The target was UPF0248 protein HZB03_02475 from a Candidatus Woesearchaeota archaeon, or possibly one domain of it: MQPIRELLSKIMWDPNENPELYSIFYLDRIKNKLAEVTFEDIISISENFMLITHDDEQVDIPLHRVREVRCEGKLIWQRPKSEMD

The starting binder was an antibody Fv with these heavy and light variable domains: VH: DVQLQESGPSLVKPSQTLSLTCSVTGDISSSFTLSWIRKFPGNRLEYMGFVKKKGITFYNPSLKSRISITRDTSKNQYYLDLNSVTTEDTATYYCANLRKGYWGQGTLVTVSA VL: DIVLTQSPATLSVTPGNSVSLSCRASQSILKPVHWYQQKSHESPRLLIKYGSGLMSGIPSRFSGSGSGTDFTLSINSVETEDFGMYFCQQGFDLPYTFGGGTKLEIK

Residues are numbered sequentially along each chain, not by an antibody convention. The site on the target took in a helical stretch from Arg5 to Trp13, the loop just after it, and helical Glu20. It continued across a segment from Phe39 to Glu47, which runs through helix, strand and loop. All the structures and outcomes here are computed predictions, and none was measured at the bench.

## Step 1: light Y50T

The light Y50T variant was compared with the starting design, the first incumbent, and its predicted binding was far worse. In CDR-L2, Tyr50 had lain against the target's Ser9, Lys10, Trp13 and Asp14 and hydrogen-bonded to the Lys10 backbone. With threonine, no reliable complex emerged. Threonine keeps a hydroxyl, but is probably too short to cover that stretch of helix.

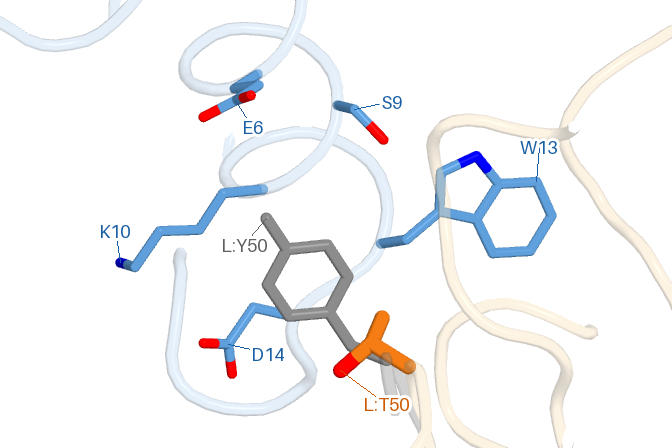
Light Y50T near target Ser9, Lys10, Trp13 and Asp14, with the old side chain gray, the new one orange and target residues blue. Each close-up shows one of several predicted models, with close polar atoms joined by dashes; a bond that most other predictions lack is treated as absent in the text.

## Step 2: heavy K52D and R99G

Together, heavy K52D and R99G sharply weakened predicted affinity. Lys52 in CDR-H2 had hydrogen-bonded to the backbone of target Ile42. Arg99 in CDR-H3 had done likewise with Met12 and Glu17 while resting on Pro19. The variant could not be placed with confidence. Aspartate cannot donate to backbone carbonyls and glycine has no side chain, so either could have been responsible.

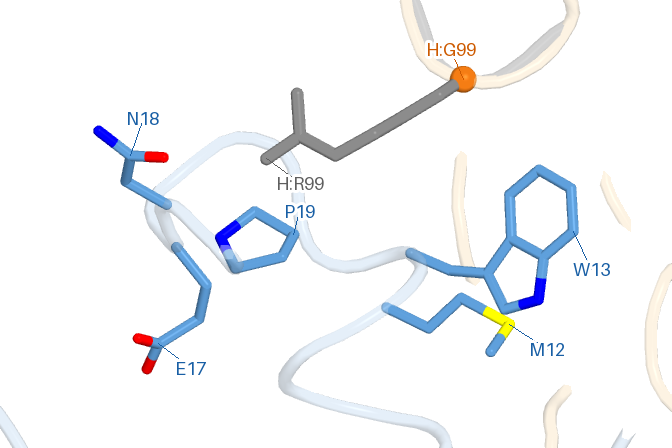
Heavy R99G, overlaid on the earlier pose, near target Met12, Glu17 and Pro19.

## Step 3: light P32K

Light P32K was likely a major setback for binding. Pro32 in CDR-L1 had sat against the target's Trp13, and the lysine variant had no dependable binding mode. A long, charged side chain may be hard to accommodate where a compact one met the tryptophan ring.

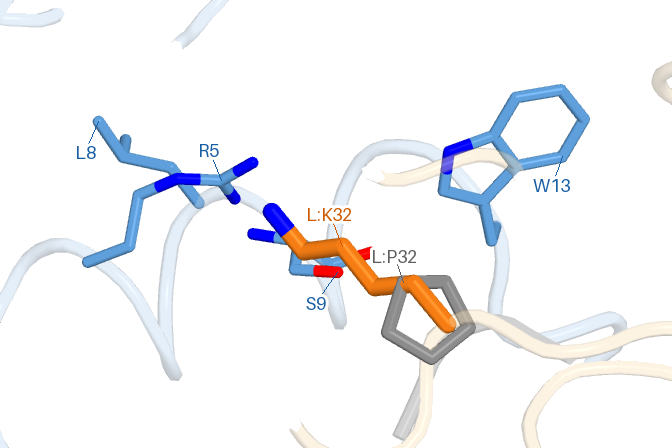
Light P32K, overlaid on the earlier pose, near target Arg5, Ser9 and Trp13.

## Step 4: light G91D

With light G91D, predicted affinity decreased steeply. Gly91 in CDR-L3 had hydrogen-bonded to target Trp13 through its backbone, and the variant's placement was uncertain. Any residue has a backbone, but glycine lets it approach unusually closely. Adding a side chain, especially a charged one, plausibly crowded the tryptophan.

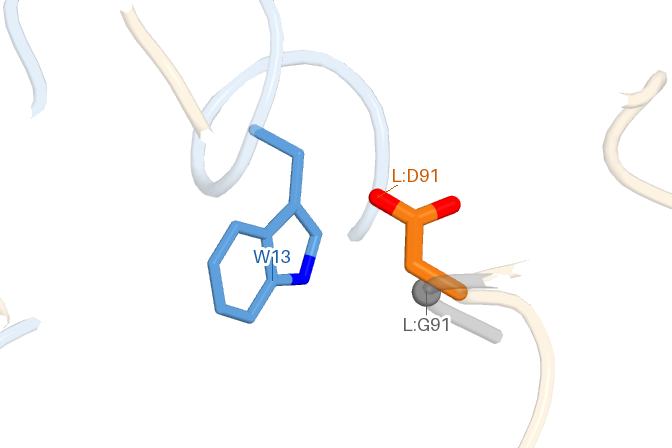
Light G91D beside target Trp13.

## Step 5: heavy S31R and light Y50A

Set against the incumbent, the variant with heavy S31R and light Y50A was predicted to bind far worse. Ser31 in CDR-H1 had hydrogen-bonded to target Glu20, while Tyr50 had covered the helix around Lys10. No convincing complex formed. Arginine could in principle pair with Glu20, but its effect was not separable from the loss of the tyrosine, already costly in step 1.

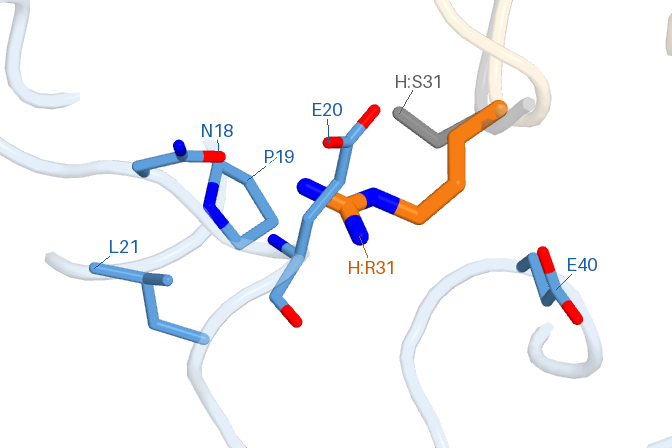
Heavy S31R, overlaid on the earlier pose, near target Pro19, Glu20 and Glu40.

## Step 6: heavy L98K and light G91L

Combining heavy L98K with light G91L greatly reduced expected affinity. Both original residues had met target Trp13, Leu98 through its side chain from CDR-H3 and Gly91 through its backbone. The variant found no settled position. One replacement put charge into a hydrophobic contact and the other added bulk where there had been none, and either might have dislodged the ring.

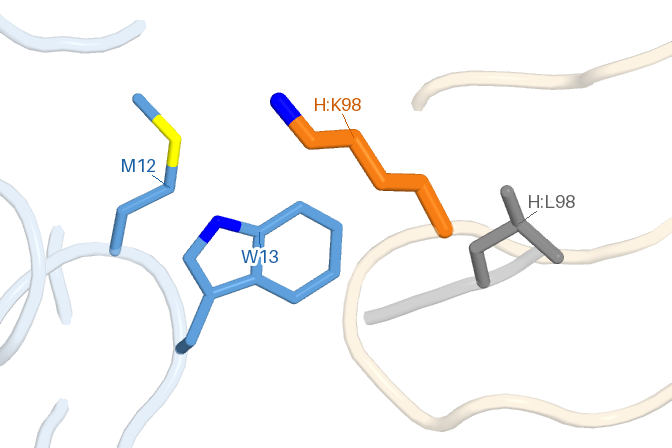
Heavy L98K, overlaid on the earlier pose, near target Met12 and Trp13.

## Step 7: heavy R99K and light D93T

The pairing of heavy R99K and light D93T was likely a large step backward. Arg99 had bonded to the target backbone at Met12 and Glu17, and Asp93 in CDR-L3 had leaned on Ser46. The new complex was too uncertain to read. Lysine preserves arginine's charge without its broad, flat tip, which may have mattered, though neither replacement was tried alone.

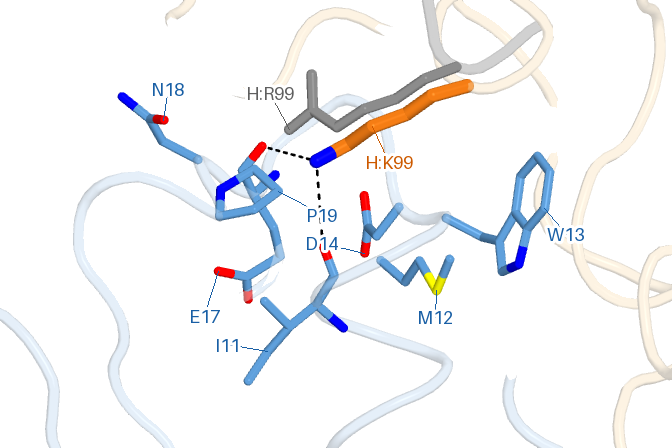
Heavy R99K near target Met12, Trp13, Glu17 and Pro19.

## Step 8: heavy T57S

With heavy T57S, predicted affinity was essentially maintained, and the incumbent stayed. Thr57 in CDR-H2 had only grazed the target's Ile43 and Gln58, and serine still brushed Ile43. Removing a methyl group so near the edge of the interface apparently cost little.

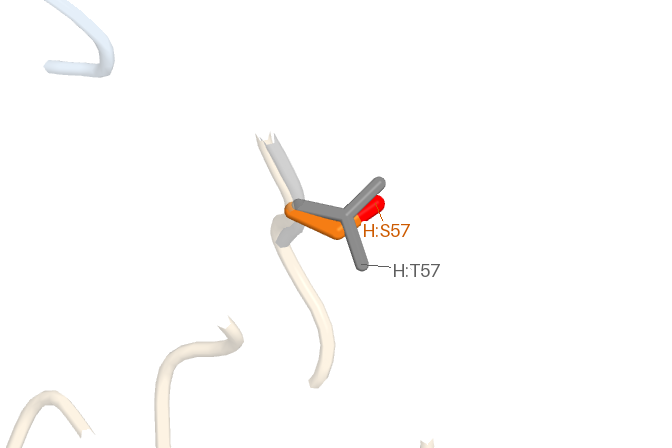
Heavy T57S, with no target residue close enough to be drawn.

## Step 9: light Y96M

Beside the incumbent, the light Y96M variant was predicted to bind much more poorly. Tyr96 in CDR-L3 had pressed against target Trp13, and methionine gave no trustworthy complex. Methionine is hydrophobic but flexible, so the tryptophan may need the firm surface of an aromatic ring here.

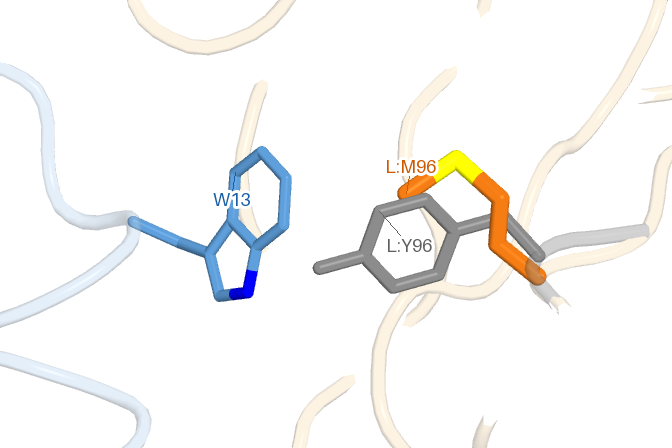
Light Y96M, overlaid on the earlier pose, beside target Trp13.

## Step 10: light L30I

Light L30I left predicted affinity about where it was and was not kept. Leu30 in CDR-L1 had rested on target Arg5, whereas isoleucine rested on neighboring Glu6. The two side chains are alike in size and chemistry, and one contact seems to have substituted for the other.

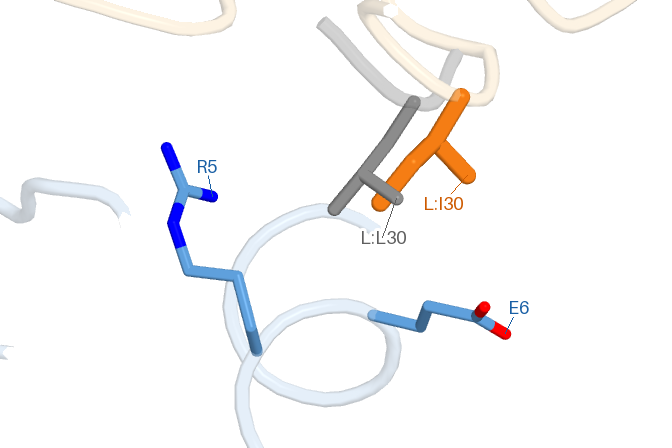
Light L30I near target Arg5 and Glu6.

## Step 11: light D93E

Light D93E was likely a large improvement, and it became the incumbent. Asp93 had sat against target Ser46, while the longer glutamate only skimmed Ile45, Ser46 and Glu47. Elsewhere, heavy Lys52 gained a hydrogen bond to the backbone of target Phe39. The local contacts do not explain so large a gain, though the binder may have settled a little differently as a whole.

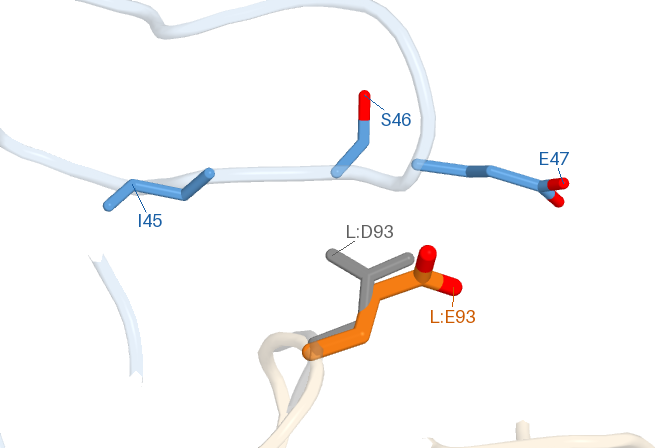
Light D93E near target Ile45, Ser46 and Glu47.

## Step 12: light E93V

The light E93V variant's predicted affinity held roughly level, so Glu93 stayed. Valine made contact with target Ser46 in place of glutamate's glancing touches. Since an uncharged residue did about as well, the previous gain probably owed more to removing aspartate than to anything specific to glutamate.

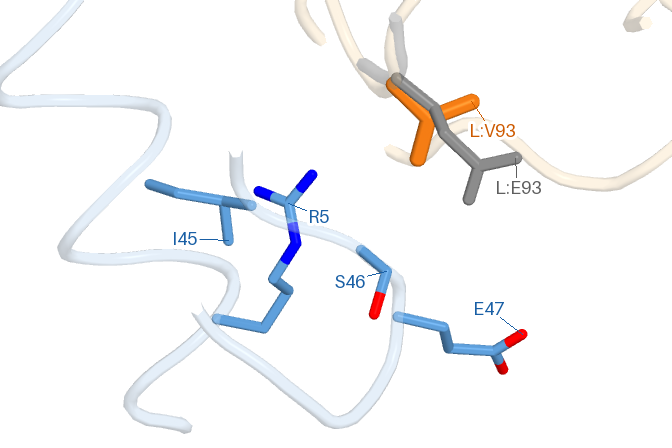
Light E93V near target Ile45, Ser46 and Glu47.

## Step 13: light Y50R

Compared with the incumbent, light Y50R was predicted to bind worse. Arginine kept tyrosine's contacts with target Lys10, Trp13 and Asp14, lost Ser9, and added a salt bridge to Glu6. Heavy Arg99 gained contact with Trp13 and a hydrogen bond to the Asp14 backbone, and light Met55 reached Pro15, but heavy Ser31 lost touch with Glu20.

The new interactions did not add up to a better design. Arginine's length may explain why it fared less badly than threonine had, yet a flat ring appeared to suit this helix best.

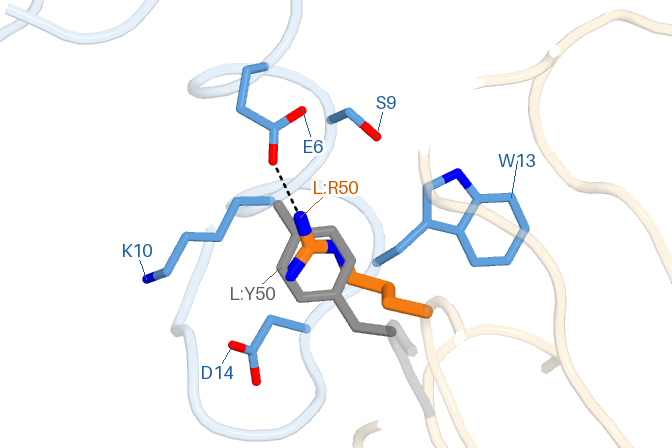
Light Y50R near target Glu6, Ser9, Lys10, Trp13 and Asp14.

## Step 14: light Y96I

Light Y96I severely weakened modelled affinity. Tyr96 had again been lying against target Trp13, and the isoleucine variant could not be reliably positioned. With both a flexible and a branched hydrophobic residue falling short, the tyrosine's shape, or perhaps its hydroxyl, seemed to matter beyond simple greasiness.

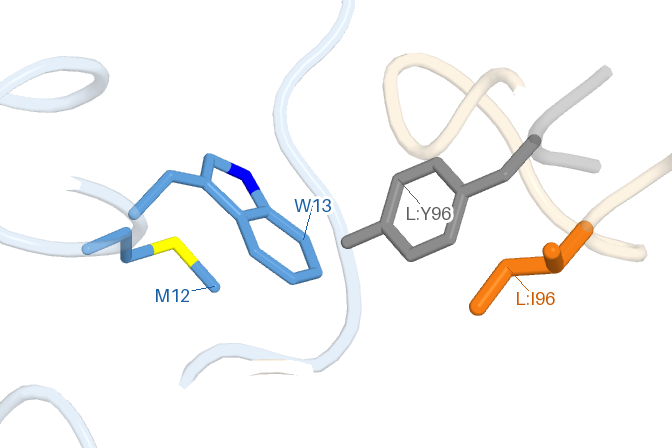
Light Y96I near target Met12 and Trp13.

## Step 15: light H34F and Y50R

Light H34F with Y50R was likely a serious setback. Phe34 in CDR-L1 touched target Trp13 as histidine had, but Arg50 retained only Lys10 and Trp13 of tyrosine's partners and made no salt bridge. Light Phe92 lost its backbone hydrogen bond to Arg5. New contacts from heavy Lys52 to Glu40, and from heavy Arg99 to Trp13 and the Asp14 backbone, did not compensate.

Y50R alone had cost less against the same incumbent, which suggests that the larger, nonpolar phenylalanine added to the damage, at least alongside arginine.

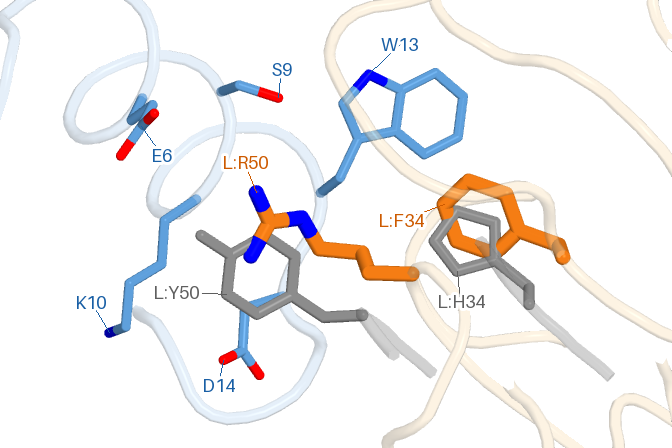
Light H34F and Y50R near target Ser9, Lys10, Trp13 and Asp14.

## Step 16: light P32T

With light P32T, predicted affinity increased, and the variant became the incumbent, keeping Glu93. Threonine lay against target Trp13 just as proline had, and light Met55 in CDR-L2 gained contact with Pro15. Unlike the lysine of step 3, threonine is compact and uncharged. It may have preserved the fit while freeing the loop from proline's constraint.

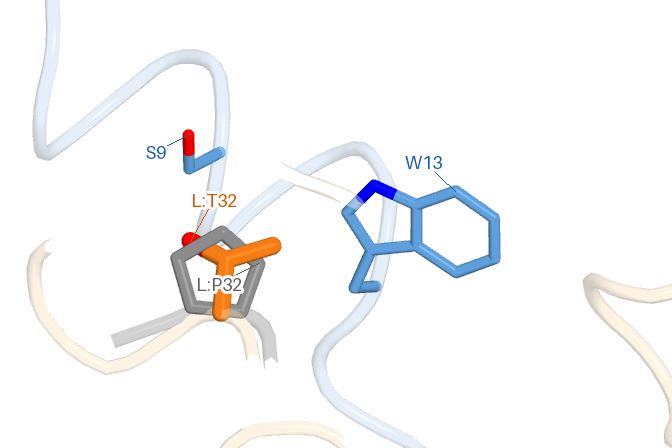
Light P32T near target Ser9 and Trp13.

## Step 17: heavy R99Y and light F92Y

Against the incumbent, the variant with heavy R99Y and light F92Y was predicted to bind better, and both replacements were kept. Arg99, by then resting only on target Pro19, gave way to a tyrosine lying against Met12 and Trp13. In CDR-L3, Tyr92 kept phenylalanine's packing and backbone hydrogen bond with Arg5. Heavy Lys52 gained a hydrogen bond to the Glu40 backbone, while heavy Lys54 lost its salt bridge to that residue.

An aromatic ring beside methionine and tryptophan is a plausible source of the gain, but the credit cannot be divided between the two replacements.

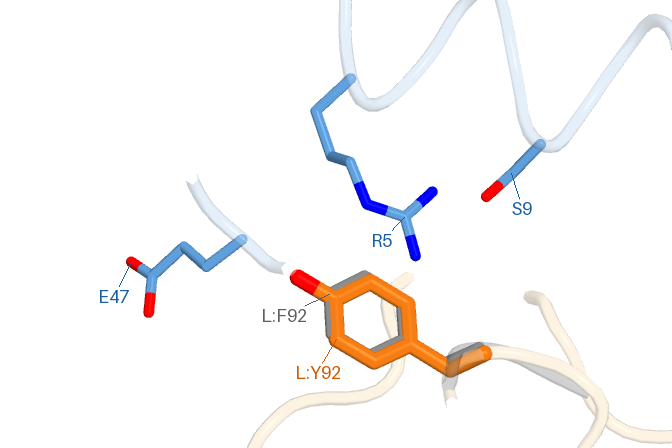
Light F92Y near target Arg5, Ser9 and Glu47.

## The final design

The best design overall carried heavy R99Y and light P32T, F92Y and D93E. It had a confidently modelled interface and was predicted to bind far better than the start.

Its sequences were: VH: DVQLQESGPSLVKPSQTLSLTCSVTGDISSSFTLSWIRKFPGNRLEYMGFVKKKGITFYNPSLKSRISITRDTSKNQYYLDLNSVTTEDTATYYCANLYKGYWGQGTLVTVSA VL: DIVLTQSPATLSVTPGNSVSLSCRASQSILKTVHWYQQKSHESPRLLIKYGSGLMSGIPSRFSGSGSGTDFTLSINSVETEDFGMYFCQQGYELPYTFGGGTKLEIK

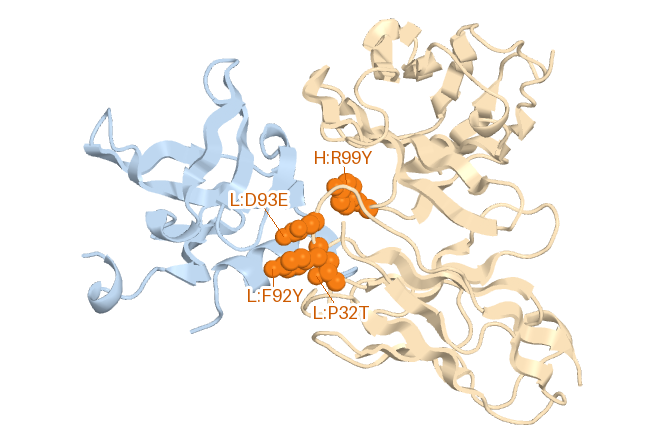
The whole final complex, with the target pale blue, the binder pale orange and side chains that differ from the start as orange spheres.

## What this target wants

The predictions favored a close enclosure of target Trp13, built from light Thr32, His34, Lys49, Tyr50, Gly91 and Tyr96 with heavy Leu98 and Tyr99. They preferred tyrosine at light 50 and 96, a compact uncharged residue at light 32, and glycine at light 91. Tyrosine also suited heavy 99, although it was only tried with a second replacement.

Around that core, the favored design used heavy Lys52 to hydrogen-bond to the target backbone at Phe39, Glu40 and Ile42, and heavy Lys54 to pair with Asp41. Heavy Ser29 and Ser31 met Glu20, and light Tyr92 held Arg5. None of these was varied alone, so their individual worth remained uncertain. At the rim, light 93 did better with glutamate or valine than with aspartate, while light 30 and heavy 57 tolerated conservative changes.

The predictions argued against crowding Trp13 with charged or bulky side chains at light 32 or 91, and against giving up the rings at light 50 or 96, even in exchange for a salt bridge.